# Shaping a nanobody against a putative adenylate kinase

The target is a putative adenylate kinase, or possibly one domain of it: MTGIRIAVTGTPGVGKTTFCERFKWSKISVQELAEQHGCIDEVDEDGVAPIDVDALSQEINWPEGDYWLIDGHLSHLLPVDAAIVIRCKPSALQRRLESRGYSAQKINENVECELIGSIVAECLDLPFLELDSADGLESMIASAEAWITDGFKPQRPSEPIDWIHEIHGED

The starting binder is a nanobody of 117 residues: EVQLVESGGGLVQPGRSLTLSCAASGSISSINTMGWYRQAPGKQRELVAAISSGRIIYADSVKGRFTISRDNAKNSIYLQMNSLRPEDTALYYCARFVMHNGPHVYWGQGTQVTVSS

Predicted structure:
Amino acid sequence: MTGIRIAVTGTPGVGKTTFCERFKWSKISVQELAEQHGCIDEVDEDGVAPIDVDALSQEINWPEGDYWLIDGHLSHLLPVDAAIVIRCKPSALQRRLESRGYSAQKINENVECELIGSIVAECLDLPFLELDSADGLESMIASAEAWITDGFKPQRPSEPIDWIHEIHGED
Amino acid sequence: EVQLVESGGGLVQPGRSLTLSCAASGSISSINTMGWYRQAPGKQRELVAAISSGRIIYADSVKGRFTISRDNAKNSIYLQMNSLRPEDTALYYCARFVMHNGPHVYWGQGTQVTVSS
């Protein structure tokens, strides 16, 4: 019997791992799954070993257990049942990535992807929930637990997050 | 490596129309979001429109006048620009958003649109 697999996805830096650690389900990262299945490409000139997510999606053998969170910004591309997309206001994301020492180019790419909602656009074939990291971890957990208990209903956000048209309060 | 090539820019009178095209070379996934940005002299580059498999976004300044579309078979996106205004004058860039190995944004070289009497 296959259990439930939920992708926890979002732009790098939005707090996916912190969310997964607070949730009571078992968790595994896309990186760990890729390593276990040999779906890591050769290290590039920047020292990064890319994940072959297409190969992983075709070859994946889910860990045993009834309920799993799949942590990673590529997790929604795996054969999961639903996705939780963590969103972060672009100005706040920029500050987080600066404090972590990311290069200006990497910061700009991540912030632009979050601004335009690139990951949400890749989730439209799944039931998905959007969570704003500004609402705080306890609120986010409570929302996710309620949504899961309701059988992933609604299957789309009632009030989608749209950074392009939102009025910024503190920038 | 993916290359993006814009075309269709030019000089046009206010109230007229243009269609911009962007062709992507190389192997690309149709799941990727693509979009149009523009940069007027002395201003920062700004989003005009973006398209994915199930979602379209427009900047408020162009809603109702511009239409983005995508032809997956040709790996191309288009921007139909109607009711052009002098304020639409800019260098228009195609962008592709790729999540593999971390988020990356690929940019084209740009095509100039000039709206002037």

Numbering runs sequentially along each chain and follows no antibody scheme. All structures and binding changes here are computed predictions, not measurements.

The site is mostly helical. Target C113, I116 and I119 form a nonpolar patch, flanked by acidic E109, E112 and E122. The binder covers this patch with F97, M99 and P103 from CDR3, its third binding loop, while CDR2 and the framework close around target I116. CDR1 lies near target E122.

## Variant 1

We begin with I to V at position 31 in CDR1 and A to S at position 50 in CDR2. Binder I31 rests against target E122, and A50 against target I116.

Basically, the pair pushes predicted binding sharply downward. The variant cannot be placed reliably, so its contacts are unknown. A hydroxyl beside nonpolar target I116 may be costly, but the shorter side chain at 31 could also contribute.

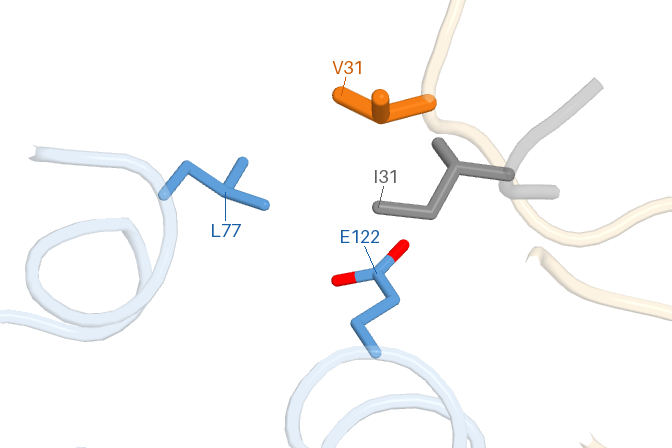
I to V at position 31 near target L77 and E122, with the old side chain gray, the new one orange and target residues blue. The close-ups each come from a single predicted structure, whose polar contacts are dashed; the text follows the consensus of the predictions, so the two can differ.

## Variant 2

Two CDR3 residues change: F to W at position 97 and G to R at position 102. F97 lies against target E112, C113 and I116, while G102 grazes target H73.

What happens to predicted binding is that it goes far down. No dependable pose emerges. Both replacements are larger, so crowding is a plausible cause.

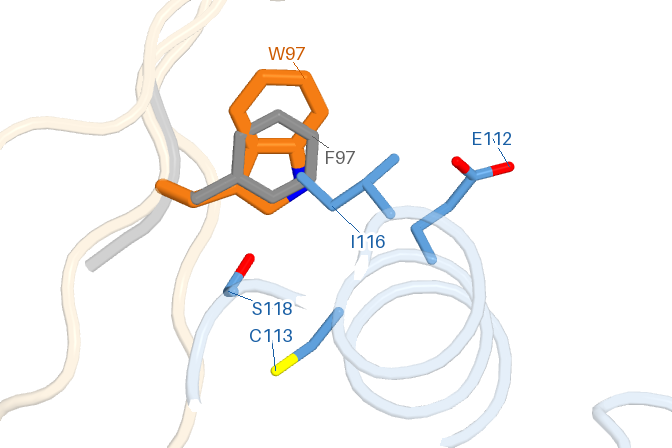
F to W at position 97, with target E112, C113, I116 and S118.

## Variant 3

Next come G to R at position 54 in CDR2 and F to H at position 97. G54 just reaches target L124, and F97 covers target E112, C113 and I116.

In this mutant, predicted target binding is greatly diminished, and the binder's placement is uncertain. Polar histidine may suit the patch poorly, though its effect cannot be separated from the arginine's.

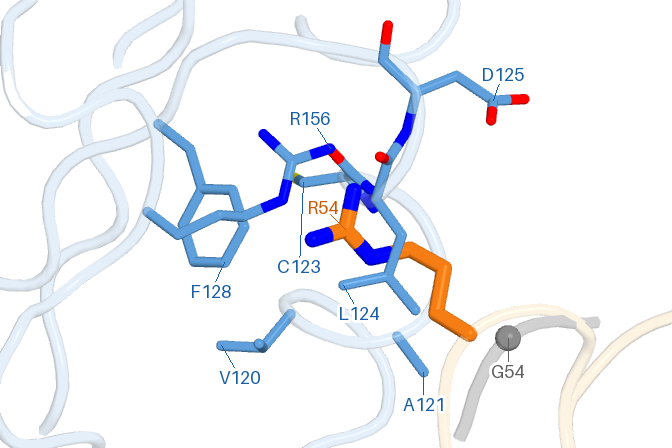
G to R at position 54, laid onto the earlier design's pose, with target residues including L124 and D125.

## Variant 4

This variant has P to Y at position 103 and H to L at position 104, both in CDR3. P103 nestles among target P12, N110 and C113, and H104 hydrogen-bonds to target E109.

The pair is strongly unfavorable for predicted binding. With no trustworthy pose, we can only reason from chemistry: tyrosine lacks proline's backbone restraint, and leucine's side chain cannot hydrogen-bond.

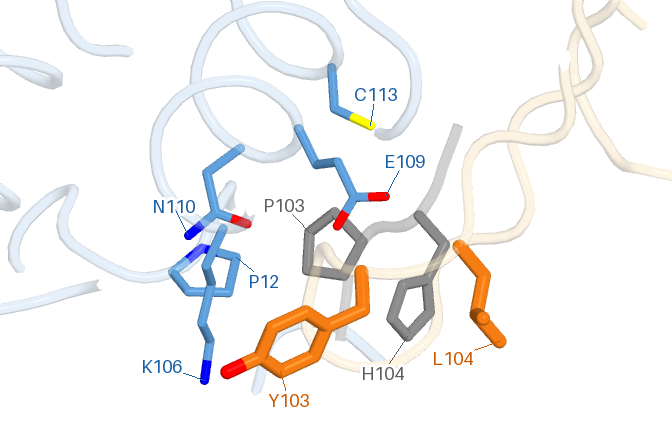
P to Y at position 103 and H to L at position 104, laid onto the earlier design's pose near target P12, E109, N110 and C113.

## Variant 5

Consider T to Y at position 33 in CDR1 and M to Y at position 99. T33 skims target I116, S118 and A121. M99 contacts target H73, C113 and I119, and its backbone hydrogen-bonds to that histidine.

The modeling suggests that these substitutions greatly loosen binding relative to the start, still the best design so far. The pose is unresolved; perhaps there is too little room for two added rings.

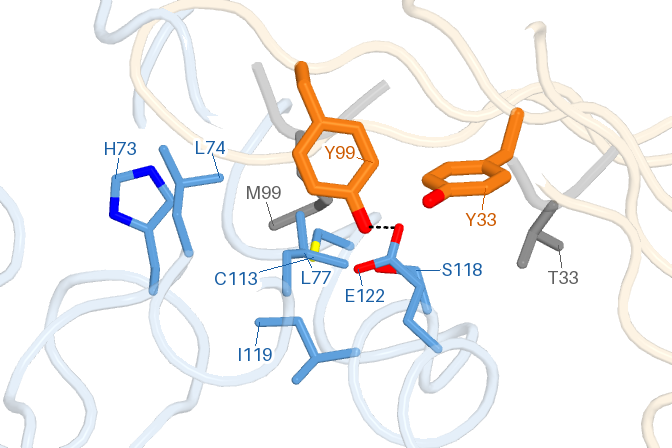
M to Y at position 99 and T to Y at position 33, with target H73, C113, S118 and I119.

## Variant 6

Here we have M to V at position 99 and H to R at position 100 in CDR3. M99 meets target H73, C113 and I119. H100 leans on target P50 and I51, hydrogen-bonding to the latter's backbone.

Basically, predicted binding moves almost nowhere, and the starting design is kept. V99 now contacts target S118, I119 and E122, while R100 touches target L77 and forms a salt bridge with target D54. These gains may roughly balance the lost hydrogen bonds.

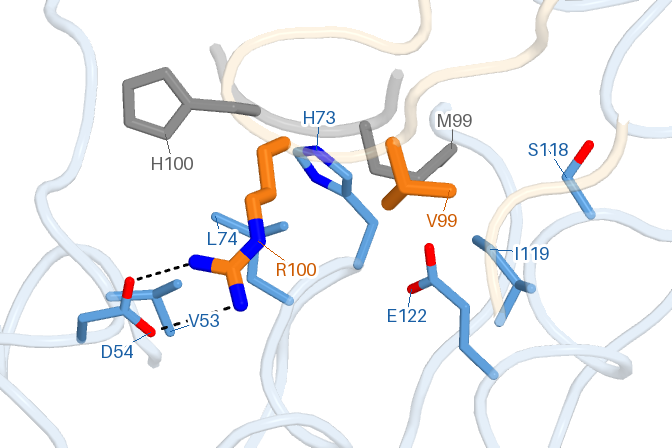
M to V at position 99 and H to R at position 100, with target D54, H73, S118, I119 and E122.

## Variant 7

The substitutions are G to W at position 54 and N to W at position 101 in CDR3. G54 brushes target L124, and N101 rests on target P50.

What happens to modeled binding is that it goes down. W54 spreads over target V120, A121, L124, F128 and P160, and W101 meets target D52. However, binder R55 loses its hydrogen bonds to the backbone of target I116 and G117, suggesting that the added bulk displaces CDR2.

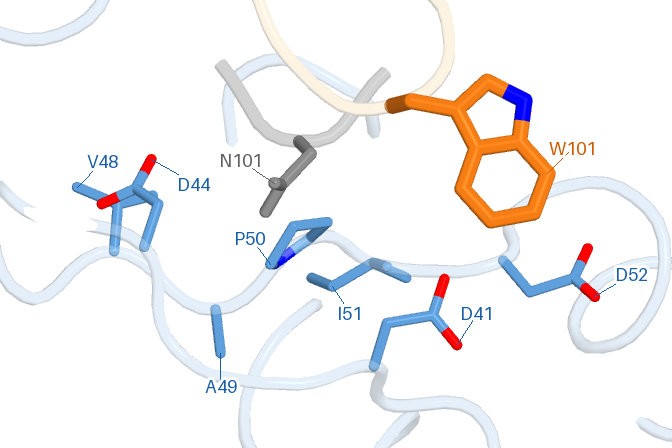
N to W at position 101, with target residues including P50, I51 and D52.

## Variant 8

H to R at position 100 returns, with V to I at position 105 in CDR3. H100 contacts target P50 and I51. V105 lies against target E109 and hydrogen-bonds to it through the backbone.

In this mutant, predicted target binding is enhanced, and both substitutions are carried forward. R100 pairs with target D54 and touches target V53 and L77. I105 keeps the backbone bond and also reaches target E112, although binder H104 loses its hydrogen bond to target E109. Charge pairing and fuller packing may both help.

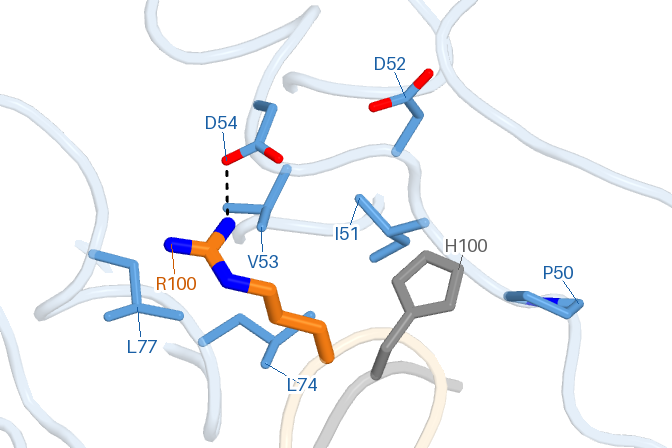
H to R at position 100, with target P50, I51, V53, D54 and L77.

## Variant 9

Now take I to K at position 31 and H to R at position 104. I31 sits against target E122, and H104 by now only grazes target E109.

The pair is favorable for predicted binding and joins the best design so far. K31 forms a salt bridge with target D125, and R104 with target E109. Binder R100 switches from target D54 to D41, and the M99 backbone hydrogen-bonds to target H73. Positive charges seem to complement the site's acidic rim.

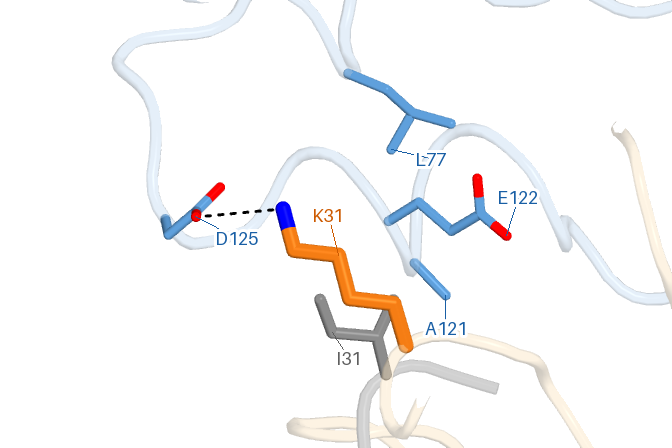
I to K at position 31, with target L77, A121, E122 and D125.

## Variant 10

This variant carries F to L at position 97 and R to G at position 104. F97 contacts target E112, C113 and I116, and R104 pairs with target E109.

The modeled complex suggests much looser binding than in the best design so far. L97 keeps target C113 and I116 but loses E112, and G104 cannot make a salt bridge. Binder R100 also parts from target D41. Reduced packing and lost charge pairs probably add up.

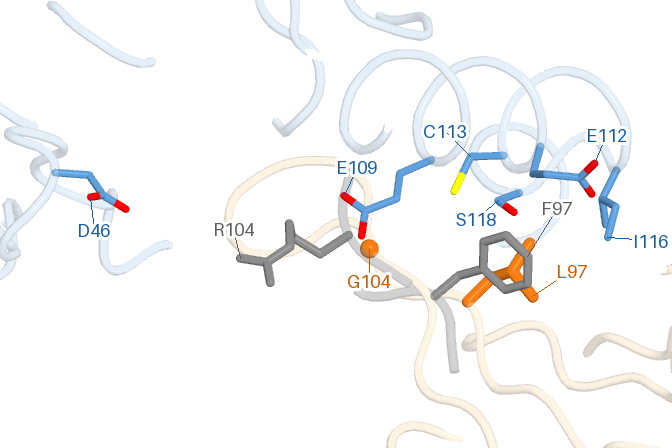
F to L at position 97 and R to G at position 104, with target E109, E112, C113 and I116.

## Variant 11

S to T at position 29 in CDR1 accompanies G to R at position 54. S29 has no consistent target contact, and G54 skims target L124.

Basically, the pair pushes predicted binding downward. Neither new residue gains a contact, while binder D60 gains a hydrogen bond to target H165. The contacts do not explain the decline.

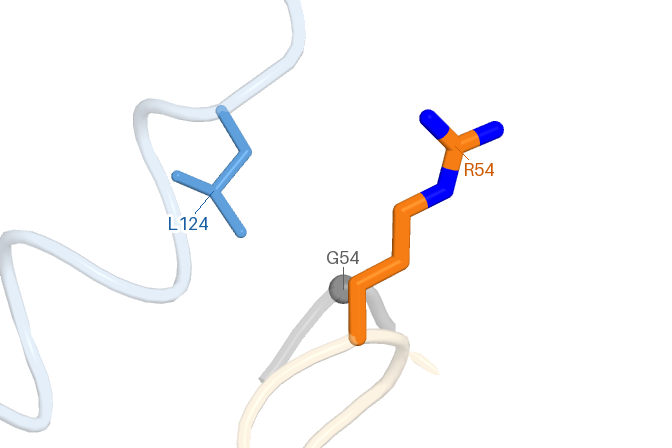
G to R at position 54, with target L124.

## Variant 12

G to R at position 54 now comes with P to I at position 103. G54 lightly touches target L124, and P103 fits against target P12, N110 and C113.

What happens to computed binding is that it drops. Yet R54 forms a salt bridge with target D125 and a hydrogen bond to the backbone of target L124, while I103 keeps proline's partners and adds target E109. The cost may lie in loop shape, which glycine and proline both strongly influence.

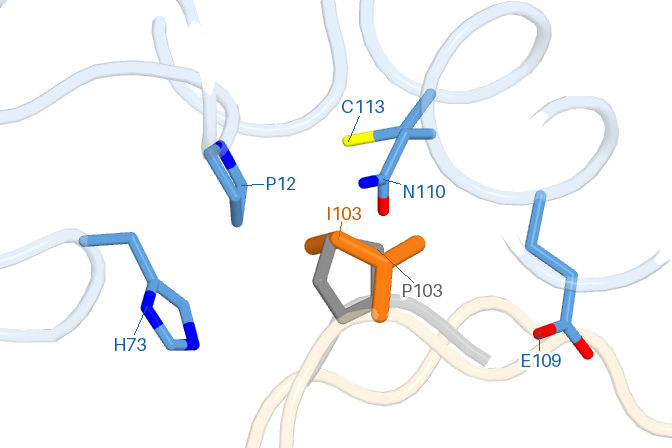
P to I at position 103, with target P12, H73, E109, N110 and C113.

## Variant 13

The substitutions are N to F at position 101 and P to T at position 103. N101 only brushes target P50, while P103 contacts target P12, N110 and C113.

In this mutant, predicted target binding is diminished. F101 lies on target D44, V48 and P50. T103 hydrogen-bonds to target K106 and N110 but leaves P12. Binder R104 ends up near the positive target K106, so repulsion and the loss of proline may outweigh the new bonds.

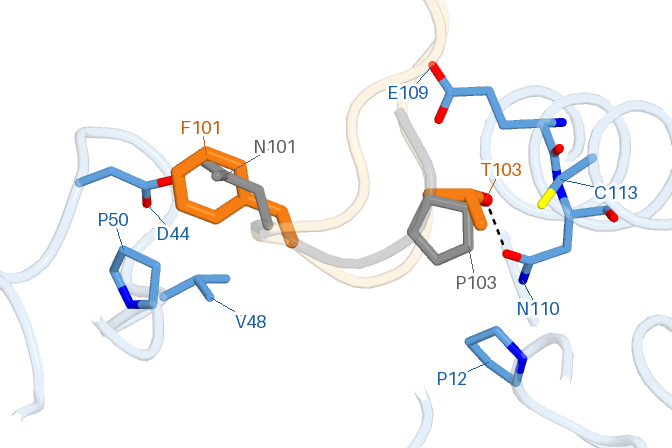
P to T at position 103 and N to F at position 101, with target P12, V48, P50, N110 and C113.

## Variant 14

Next are M to G at position 99 and G to E at position 102. M99 contacts target C113 and I119 and makes a backbone hydrogen bond to target H73, which G102 grazes.

The pair is strongly unfavorable for predicted binding. G99 retains only a faint contact with target L74. Binder E102 meets target P12 and hydrogen-bonds to target Y102, while binder R100 loses target D41. Uncovering the nonpolar patch may hurt, as may adding negative charge at an acidic site.

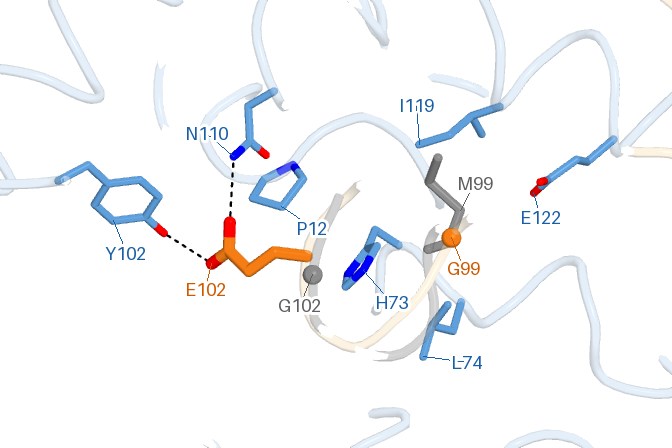
G to E at position 102 and M to G at position 99, with target P12, H73, L74, Y102 and I119.

## Variant 15

Here G to R at position 102 joins R to N at position 104. G102 just reaches target H73, and R104 pairs with target E109.

The modeled complex suggests that this loosens binding relative to the best design so far. R102 forms a salt bridge with target D46 but sits close to target K106, a like charge. Target E109 loses both its salt bridge and its hydrogen bond to the backbone of binder I105, a likely source of the decline.

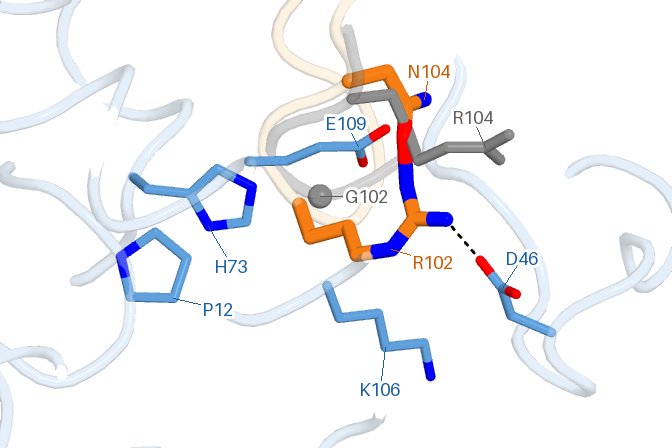
G to R at position 102 and R to N at position 104, with target D46, K106 and E109.

## Variant 16

Consider T to D at position 33 and P to G at position 103. T33 skims target I116, S118 and A121, and P103 rests on target P12, N110 and C113.

Basically, the pair pushes predicted binding steeply downward. D33 hydrogen-bonds to target S118, but G103 makes only glancing contacts and binder F97 loses target C113. A more flexible CDR3 may seat poorly, and the extra negative charge could add to the cost.

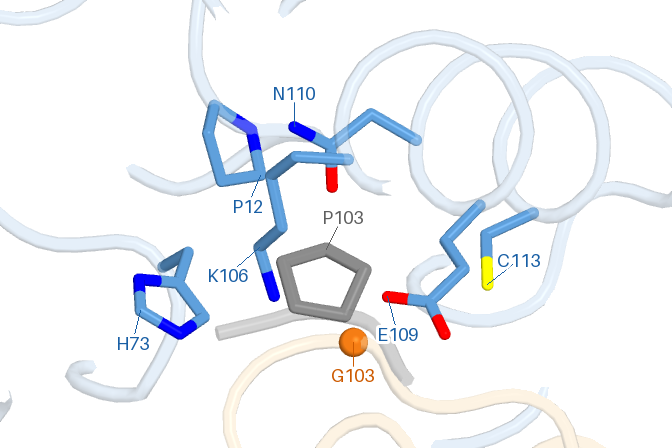
P to G at position 103, with target residues including P12, N110 and C113.

## Variant 17

This variant has T to S at position 33 and M to V at position 99. T33 brushes target I116, S118 and A121. M99 contacts target C113 and I119, with a backbone hydrogen bond to target H73.

What happens to predicted binding is that it goes up, and both substitutions are kept. S33 retains the same light contacts, while V99 settles against target S118, I119 and E122. Binder A50 regains target I116, and R100 returns from target D41 to D54. Smaller side chains may permit a closer fit. Valine came with no net gain in variant 6, so serine or the other accumulated substitutions may matter.

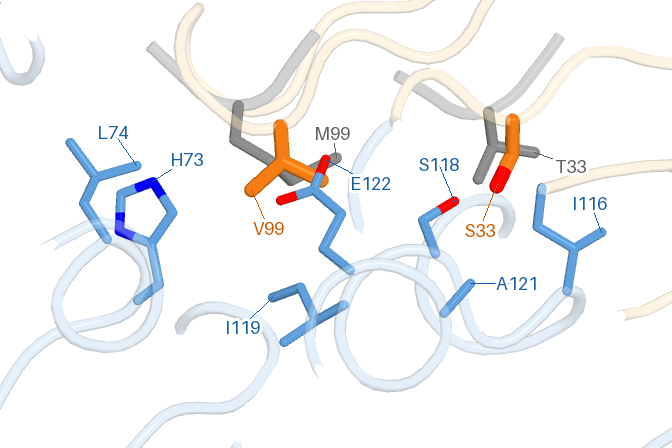
M to V at position 99 and T to S at position 33, with target I116, S118, I119, A121 and E122.

## Variant 18

The substitutions are V to Q at position 99 and P to Y at position 103. V99 contacts target S118, I119 and E122, and P103 meets target P12, N110 and C113.

In this mutant, predicted target binding is greatly diminished. Q99 turns toward target H73 and L74, while Y103 leaves target P12 and covers C113, S118 and I119. Binder R100 loses its salt bridge with target D54. The loop appears to rearrange into a poorer fit.

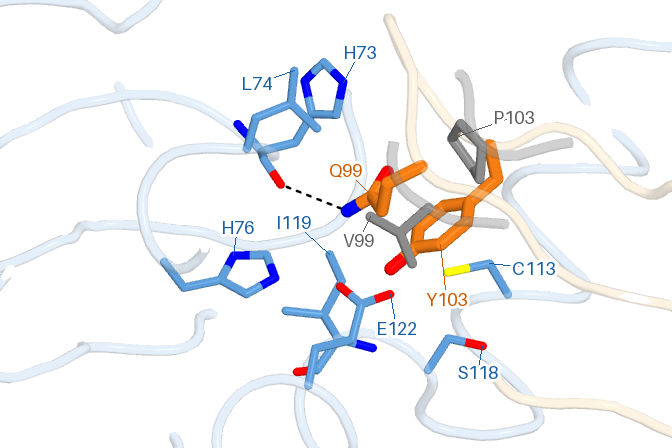
P to Y at position 103 and V to Q at position 99, with target H73, L74, C113, S118 and I119.

## The resulting design

The best design overall is variant 17: EVQLVESGGGLVQPGRSLTLSCAASGSISSKNSMGWYRQAPGKQRELVAAISSGRIIYADSVKGRFTISRDNAKNSIYLQMNSLRPEDTALYYCARFVVRNGPRIYWGQGTQVTVSS

It carries K31, S33, V99, R100, R104 and I105. Its interface is confidently modeled, and its predicted binding is far better than that of the start.

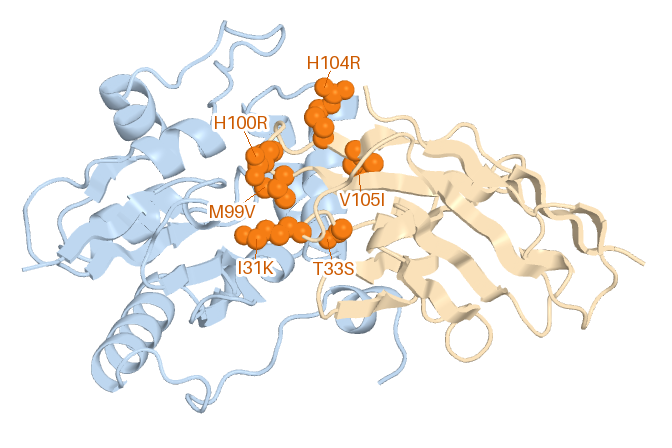
The whole final complex, with the target pale blue, the binder pale orange and side chains that differ from the start as orange spheres.

## What this target wants from a binder

Every variant changes two residues, so preferences at single positions remain inferences.

At the center, the predictions favor closely fitting nonpolar side chains: phenylalanine at 97 over target C113 and I116, valine or methionine at 99 against target I119, and proline at 103 beside target P12 and N110. Binder L47, A50 and I57 surround target I116. Binder Y37 hydrogen-bonds to target E112, and I105 lies against target E109 and E112.

At the rim, they favor long, positive side chains facing acids: K31 toward target D125, R100 toward target D54 or D41, and R104 toward target E109. The latter two form salt bridges in the final complex. Placement matters, since every variant with arginine at 54 or 102 fares worse.

The predictions also favor a small, neutral residue at 33 and glycine at 54 and 102. They argue against replacing F97 or P103, putting an aromatic ring at 101, or giving up the charge at 104. Added contacts alone do not ensure better predicted binding, especially when they come at the expense of a loop's glycine or proline.